Swaps in a minibinder against an antibiotic biosynthesis monooxygenase

The target was an antibiotic biosynthesis monooxygenase from the FCB group, or possibly one domain of it.

Target sequence: MDQSVYWNLELHIKPEKKDTLQSLIDDMSASTKENEAGTLNYEWQVNEDMTECHIFERYTDSDALMVHLGNFQANFAERFFGILDIKRWQVYGNPNDQVKETLGSMGAQFLGRAGGFSR

Starting binder sequence: MSLREQAEAKVERLEEIVEELEEDEELREVAKRIDKKVRRLKKKLEENPGMSDEELENLGDKLLAIFFEYERAKAEKARQ

Here is the predicted structure of the unmutated complex.
Amino acid sequence: MDQSVYWNLELHIKPEKKDTLQSLIDDMSASTKENEAGTLNYEWQVNEDMTECHIFERYTDSDALMVHLGNFQANFAERFFGILDIKRWQVYGNPNDQVKETLGSMGAQFLGRAGGFSR
Amino acid sequence: MSLREQAEAKVERLEEIVEELEEDEELREVAKRIDKKVRRLKKKLEENPGMSDEELENLGDKLLAIFFEYERAKAEKARQ
């Protein structure tokens, strides 16, 4: 059964900090790749004028997501929010109750599966 | 740093954030709400020196949720 949890996080880039964004992307991507086998996608996108940033994140399951959240909290949270603001956070897939409670308290919205397929 | 020391550092940072927010009349209610939450978690930390790693991680998650609340309020103000 597919237990994945995933989203496309929509962020605004603080104009005065945009020159520092690439080093954050590099550091967070390297850390996630090295330490998080359960993070299956971690893909950063920016628009041409560097005002908006999206991150596509896909986790094997809720436990893998909680590992990422712990690493984010420990190593990156303050630096991340010094550069970026969340505009929209909508969670898909099959989050467990712990993830719903934790991410919900952080402002995430949850959309349930209504149909379709994933391979 | 230990999980307790990490939590204590996050409390201290959030206390600084509350002070900054209190300087802005539009964010006064947000500052008051955040301050109340931070004080409660600080008290829990101080009164429970024997907290398990699991309890400290859960407290850390709550501190991170407060940090998210602050960032949302800043972003909402910036859009106005």

Nothing was measured in the lab: every structure and outcome was computed by a prediction model.

1. Swapping leucine 64 to tyrosine, in the binder's third helix, was predicted to weaken binding. The model could not place either version on the target with confidence, so no contacts explained the difference. The starting design remained the parent sequence, the best design so far and the basis for the next trial.

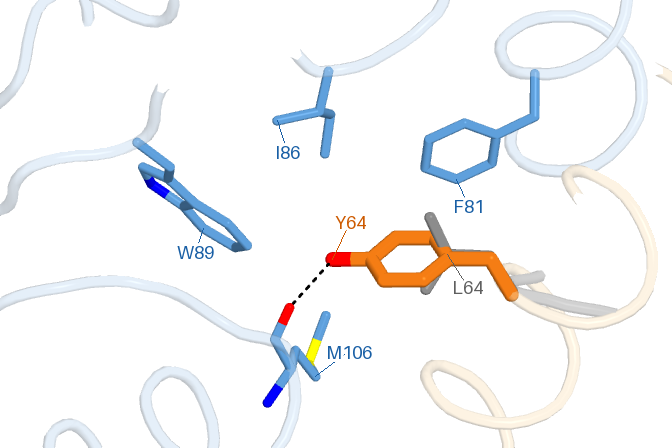
Leucine 64 to tyrosine, with the old binder laid onto the new pose, the old side chain in gray, the new one in orange, and target Phe81, Ile86, Trp89 and Met106 in blue. In every panel, a dashed line is a polar contact in that particular model; the discussion ignores those that don't recur across predictions.

2. Changing phenylalanine 68 to tyrosine, one turn along the same helix, scored below the parent sequence. The swap added only a hydroxyl group to the ring. The binder's placement stayed uncertain, leaving no structural explanation, and the swap was dropped.

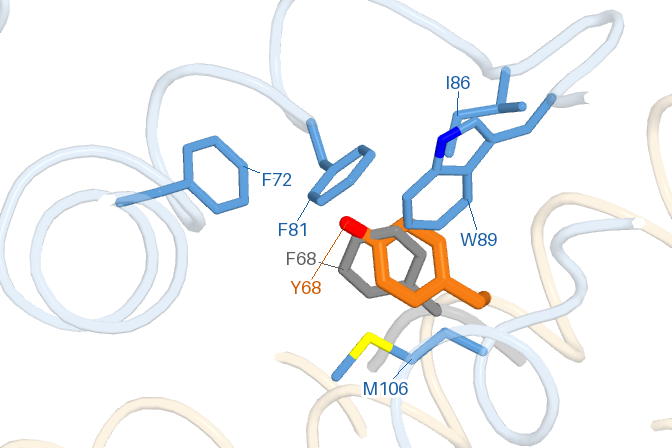
Phenylalanine 68 to tyrosine, with target Phe72, Phe81, Ile86, Trp89 and Met106.

3. Swapping phenylalanine 68 to methionine was predicted to strengthen binding greatly. The binder now took a well-defined position, with Met68 against target Phe81 and Met106. A flexible, nonpolar chain may have fitted this hydrophobic surface more easily than a rigid ring. This design became the parent sequence.

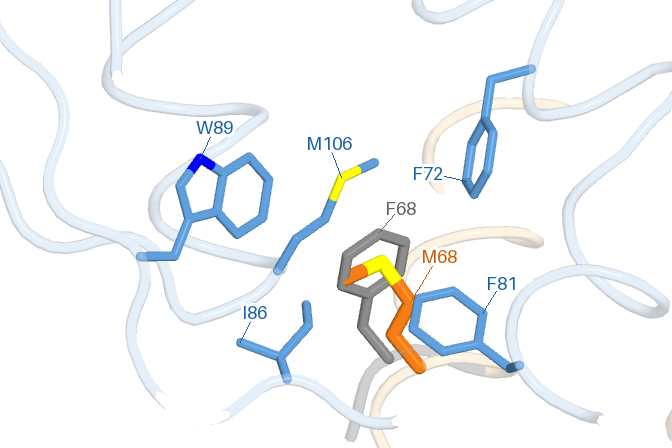
Phenylalanine 68 to methionine, with target Phe72, Phe81, Ile86, Trp89 and Met106.

4. Lysine 10 to isoleucine in the first helix, together with asparagine 58 to histidine in the third, was predicted to be severely damaging. Lys10 had rested against target Gln73, while Asn58 had only grazed target Gln98. Afterward the binder could not be placed reliably. Lys10 had more contact to lose, but the trial did not separate the swaps, and neither was kept.

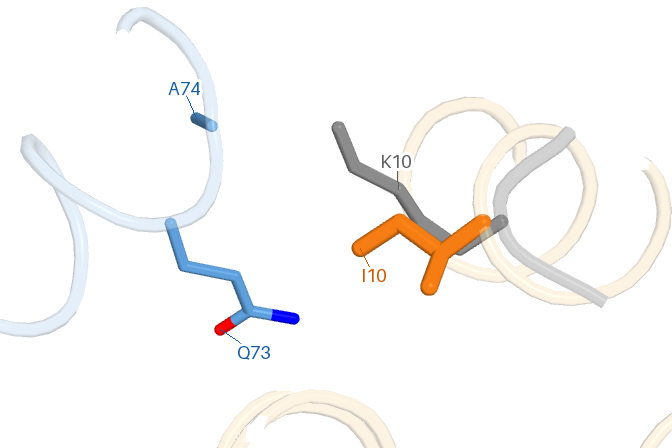
Lysine 10 to isoleucine, with target Gln73 and Ala74.

5. The pairing of lysine 10 to methionine with methionine 68 to valine was predicted to be tolerated, scoring about level with the parent sequence. Met10 kept little of the contact with target Gln73, but Val68 still met target Phe81 and Met106. Elsewhere, binder Phe67 and Arg72 gained packing against target Ala77 and Ile86, respectively, while binder Asp61 left target Thr102. Gains and losses may have balanced, and the parent sequence stood.

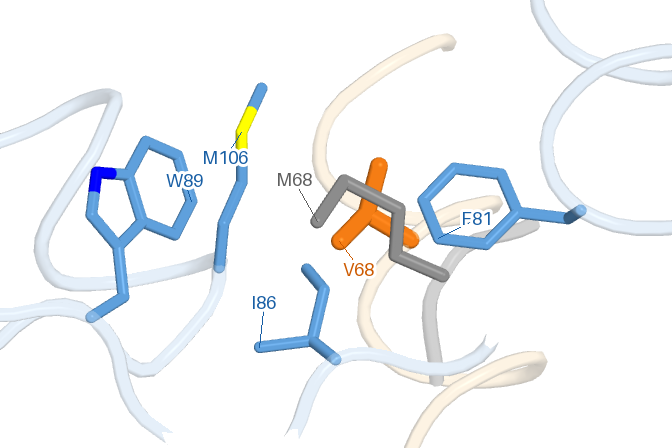
Methionine 68 to valine, with target Phe81, Ile86, Trp89 and Met106.

6. With phenylalanine 67 to valine and methionine 68 to phenylalanine, the design was less likely to bind, by the model. Val67 kept target Phe81 but lost Glu78. Phe68 reached target Phe72, Ile86 and Trp89 as well as methionine's two partners, and the backbone of binder Gly60 gained a hydrogen bond to target Gln73. A wider spread of contacts thus did not ensure a better design, and the pair was discarded.

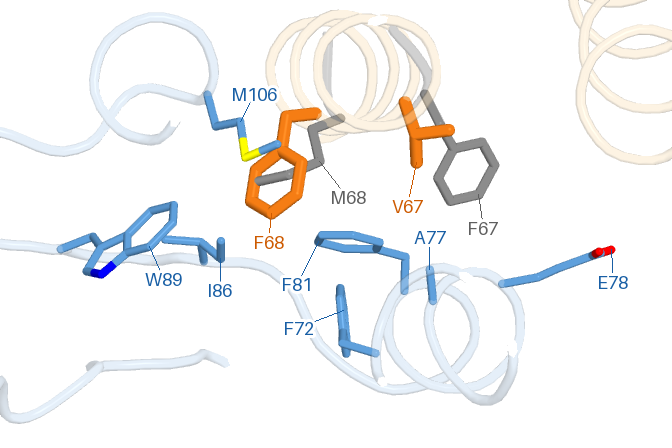
Methionine 68 to phenylalanine and phenylalanine 67 to valine, with target Phe72, Glu78, Phe81, Ile86, Trp89 and Met106.

7. Arginine 13 to leucine, combined with leucine 64 to valine, scored far below the parent sequence. From the first helix, Arg13 had formed a salt bridge with target Glu78, while Leu64 had nestled among target Leu69, Phe72, Gln73 and Met106. The variant had no dependable placement and was set aside. Removing the charge, shortening the nonpolar side chain, or both could have been responsible.

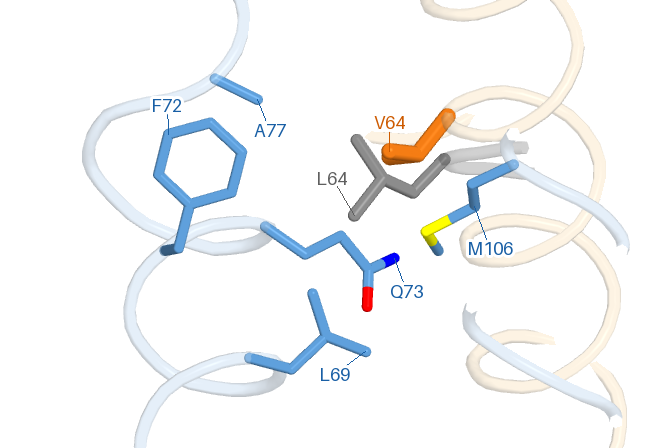
Leucine 64 to valine, with target Leu69, Phe72, Gln73, Ala77 and Met106.

8. Swapping lysine 10 to glutamine and phenylalanine 67 to tyrosine was predicted to impair binding. Gln10 stayed against target Gln73 and added a hydrogen bond to it, and Tyr67 lay on target Glu78 and Phe81 as phenylalanine had. These contacts did not account for the decline. Neither swap was carried forward.

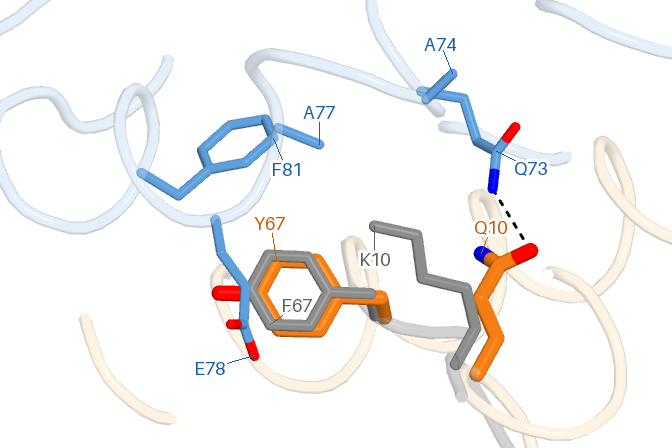
Phenylalanine 67 to tyrosine and lysine 10 to glutamine, with target Gln73, Glu78 and Phe81.

9. Phenylalanine 67 to histidine, with methionine 68 to phenylalanine, made the design much less likely to bind, by the model. Both old side chains had leaned on target Phe81, and without them the binder's position became uncertain. The result fitted the idea that a ring suited position 68 poorly, although the more polar histidine could also have contributed. The parent sequence was retained.

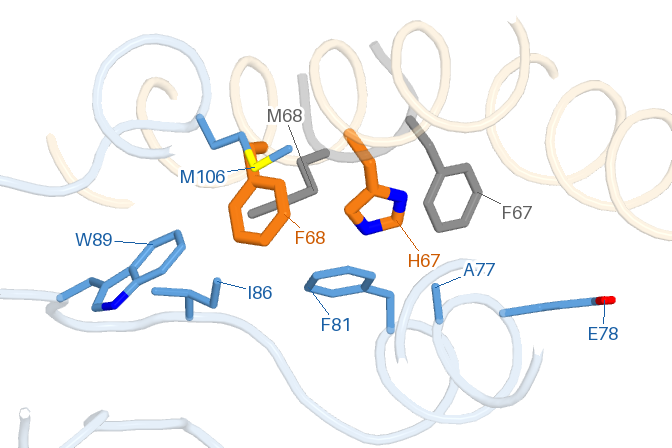
Methionine 68 to phenylalanine and phenylalanine 67 to histidine, with target Glu78, Phe81 and Met106.

10. Glycine 60 to leucine and arginine 79 to tyrosine, both in the third helix, were together predicted to be highly advantageous. Gly60 had hardly reached target Gln73, whereas Leu60 packed against it and hydrogen-bonded to it through the binder's backbone. Arg79 had only brushed target His12 and Asp85, whereas Tyr79 lay against Asp85 and formed a hydrogen bond with it. Binder Ala65 also gained target Ser105, and binder Phe67 gained target Ala77. Leucine favors a helix more than glycine does, so a steadier helix with contacts near both ends was a plausible explanation, though neither swap could be credited alone. Both joined Met68 in the parent sequence.

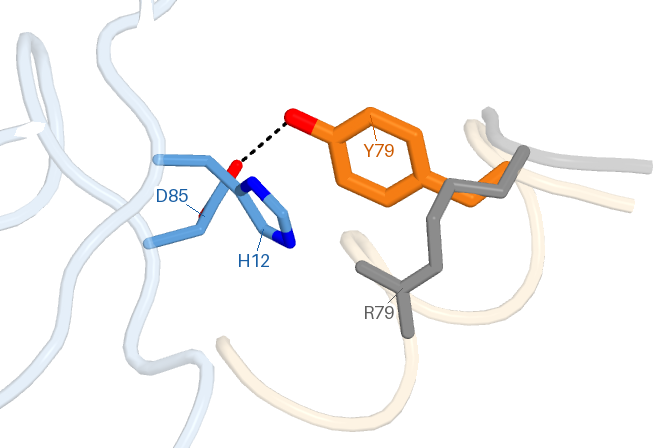
Arginine 79 to tyrosine, with target His12 and Asp85.

11. Changing phenylalanine 67 to leucine and arginine 72 to histidine was predicted to weaken binding. Phe67 had covered target Ala77, Glu78 and Phe81, but Leu67 only skimmed Ala77 and Phe81. His72 preserved arginine's hydrogen bond to the backbone of target Met106 and added packing against target Ile86. The thinner contact at position 67 seemed the likelier cause, but it was not tested alone. The pair was dropped.

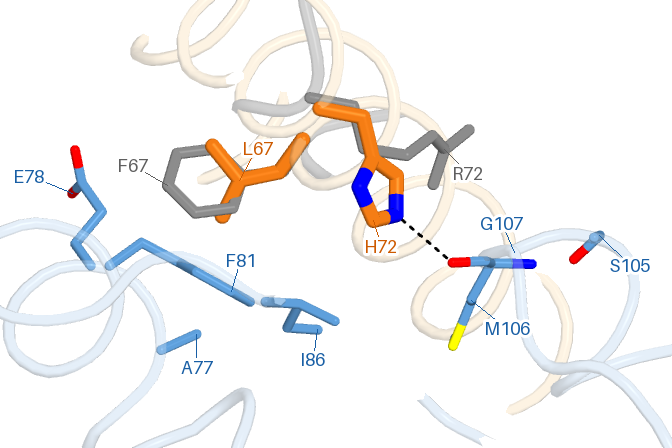
Arginine 72 to histidine and phenylalanine 67 to leucine, with target Ala77, Glu78, Phe81, Ile86 and Met106.

12. The combination of leucine 60 to threonine and leucine 64 to valine was predicted to impair binding severely. Both leucines had pressed against target Gln73, with Leu64 also reaching the hydrophobic residues beside it. The model found no convincing position for the variant, which was discarded. Threonine and valine are shorter and branch close to the backbone, so they may have cost both reach and helix stability.

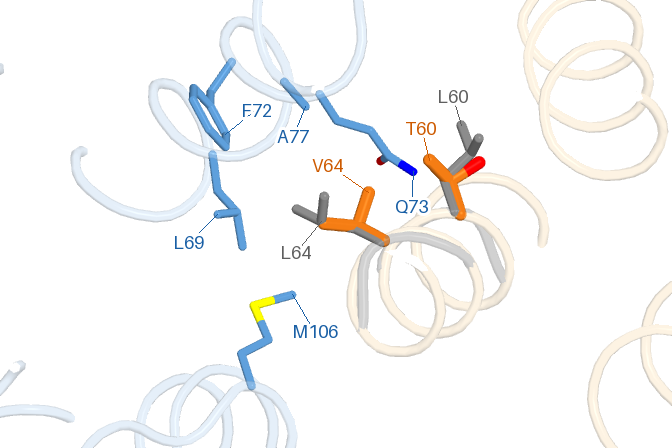
Leucine 64 to valine and leucine 60 to threonine, with the variant laid onto the earlier design's pose beside target Leu69, Phe72, Gln73 and Met106.

13. Glutamate 71 to tyrosine, in the third helix, scored far below the parent sequence. Glu71 had packed against target Phe81 while sitting near the like charge of target Asp85. Tyr71 touched target Gln73, Ala77 and Phe81, and the binder shifted. New contacts appeared, including a hydrogen bond from binder Asp61 to target Gln98. However, binder Lys10 lost its packing on target Gln73 and traded its bond to that residue's backbone for one to the side chain, and binder Arg13 lost its packing on target Glu78. The bulky ring apparently did not fit the earlier arrangement, and Glu71 was kept.

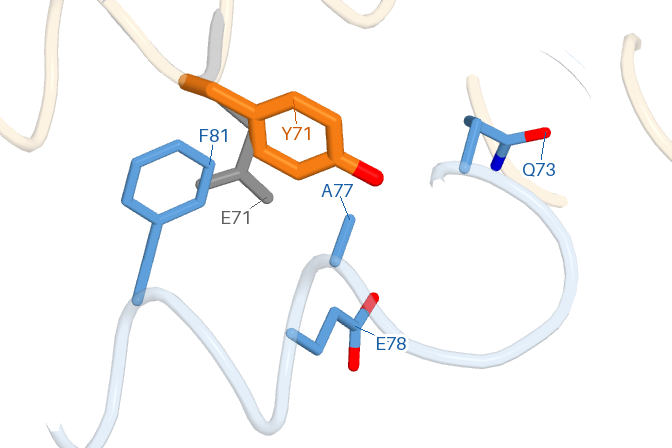
Glutamate 71 to tyrosine, with the old binder laid onto the new pose beside target Gln73, Ala77, Glu78 and Phe81.

14. Swapping phenylalanine 67 to arginine left predicted binding about unchanged. Arg67 gave up target Ala77, stayed against Phe81 and formed a salt bridge with Glu78, while binder Leu64 gained contact with target Phe81. Arginine's nonpolar stem and charged tip probably suited a spot where an aromatic and an acidic residue lay together. With no clear gain, the parent sequence kept Phe67.

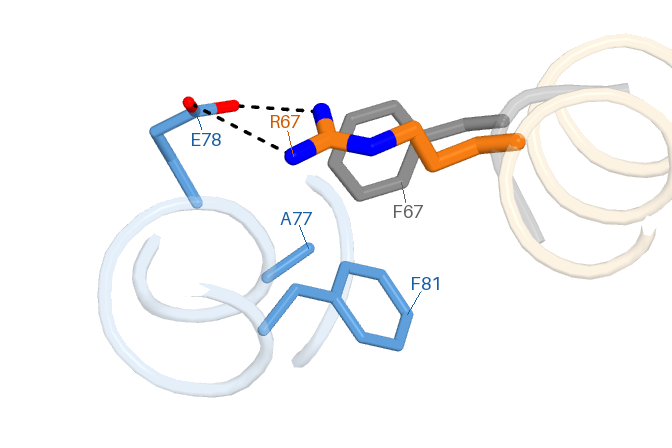
Phenylalanine 67 to arginine, with target Ala77, Glu78 and Phe81.

15. Methionine 68 to leucine was predicted to be damaging. Leu68 met the same target residues, Phe81 and Met106, so the contacts offered no explanation. Branching alone was an unlikely reason, because valine had been tolerated here alongside another swap in trial 5. Finer details of shape may have mattered, and Met68 stayed.

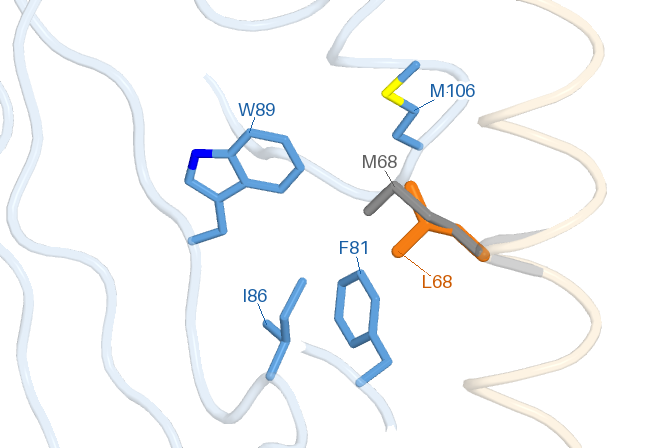
Methionine 68 to leucine, with target Phe81, Ile86, Trp89 and Met106.

16. With arginine 72 to glutamine, the design scored about the same as the parent sequence. The hydrogen bond to the backbone of target Met106 disappeared, and Gln72 found no lasting partner on the target. This suggested that the bond had contributed little. The swap was not adopted.

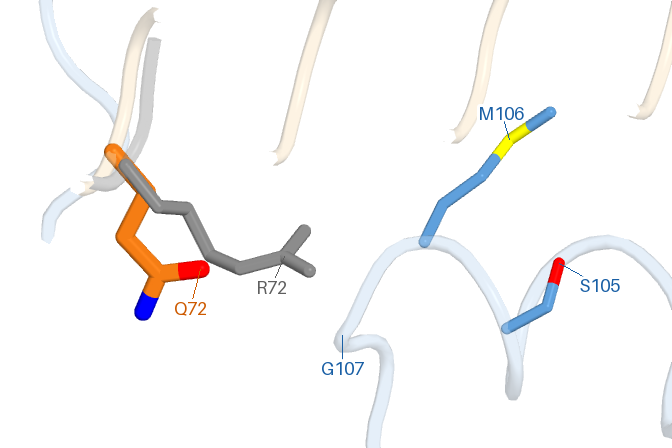
Arginine 72 to glutamine, with target Ser105, Met106 and Gly107.

17. Leucine 64 to isoleucine, together with glutamate 71 to arginine, was predicted to weaken binding greatly. Ile64 held target Gln73 and Met106 but lost Leu69 and Phe72. Arg71 stayed on target Phe81 and made a salt bridge with target Asp85, yet came near the positive charge of target Lys14. Binder Lys10, Arg13 and Leu60 also lost contacts. Poorer hydrophobic packing or the new repulsion may have outweighed the salt bridge, and both swaps were dropped.

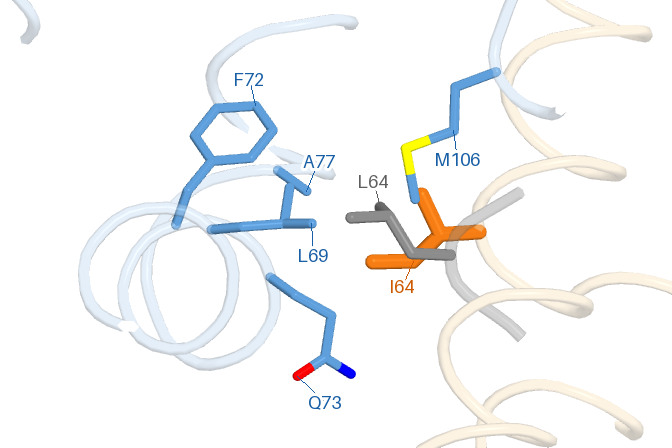
Leucine 64 to isoleucine, with target Leu69, Phe72, Gln73, Ala77 and Met106.

18. After lysine 10 to phenylalanine and leucine 64 to tryptophan, the design was far less likely to bind, by the model. It could no longer be positioned with confidence. Phenylalanine's side chain could not replace the hydrogen bond from Lys10 to the backbone of target Gln73, and tryptophan may have been too large for the space that leucine had filled. The parent sequence was unchanged.

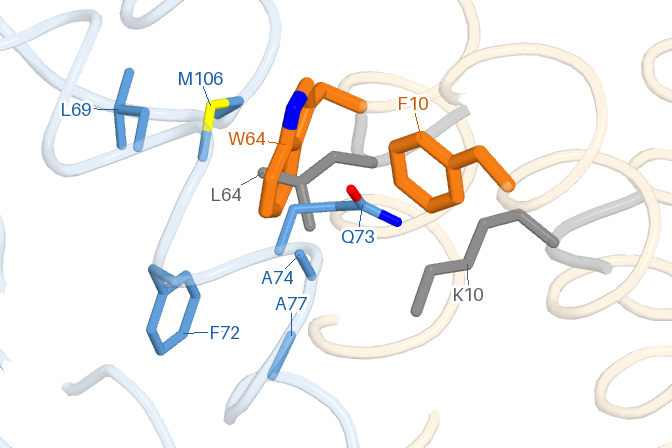
Leucine 64 to tryptophan and lysine 10 to phenylalanine, with target Leu69, Phe72, Gln73, Ala74 and Met106.

19. Arginine 13 to asparagine, paired with arginine 72 to tryptophan, scored below the parent sequence. Asn13 made a hydrogen bond to target Glu78 in place of arginine's salt bridge and packing. Trp72 kept the bond to the backbone of target Met106 and spread over target Ile86, Lys87 and Gly107, while binder Ala75 also reached Ile86. The added packing perhaps failed to repay the lost charge pair, and neither swap was kept.

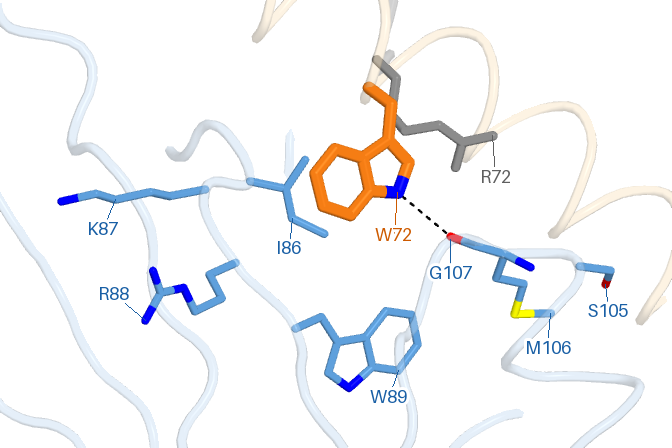
Arginine 72 to tryptophan, with target Ile86, Lys87, Met106 and Gly107.

The best design came from trial 10 and carried glycine 60 to leucine, phenylalanine 68 to methionine and arginine 79 to tyrosine. It scored far above the starting design, and its interface was predicted with confidence.

Final binder sequence: MSLREQAEAKVERLEEIVEELEEDEELREVAKRIDKKVRRLKKKLEENPGMSDEELENLLDKLLAIFMEYERAKAEKAYQ

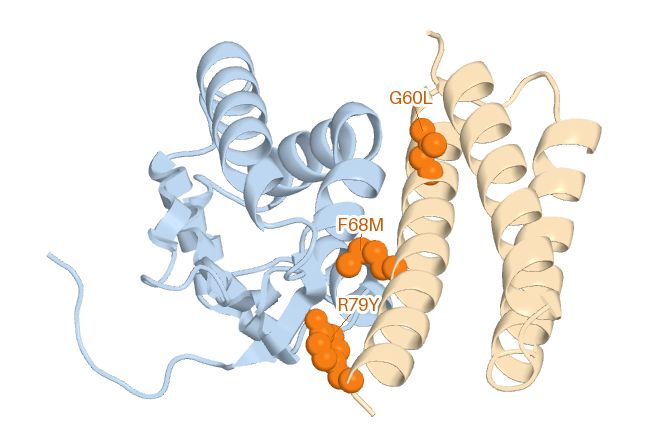
The whole final complex, with the target in pale blue, the binder in pale orange, and the side chains that differ from the start as orange spheres.

The predictions favored a binder whose third helix laid medium-sized nonpolar side chains on target Leu69, Phe72, Phe81 and Met106. Methionine at binder position 68 had the clearest support, since it outscored phenylalanine and leucine in single swaps, and tyrosine fell below phenylalanine. Leucine was preferred at position 64, where every replacement scored lower, although only tyrosine was tried alone. Position 67 accepted phenylalanine or arginine, each able to reach both target Glu78 and Phe81.

Around that center, the predictions favored binder Leu60 and Lys10 against target Gln73, binder Arg13 paired with target Glu78, and binder Tyr79 hydrogen-bonded to target Asp85, though all of this evidence came from paired swaps. Binder position 72 could give up its hydrogen bond at little predicted cost. The choices to avoid, by the model, were aromatic rings at binder positions 64 and 68, valine or isoleucine at 64, and tyrosine at 71, where glutamate was preferred despite the like charge nearby.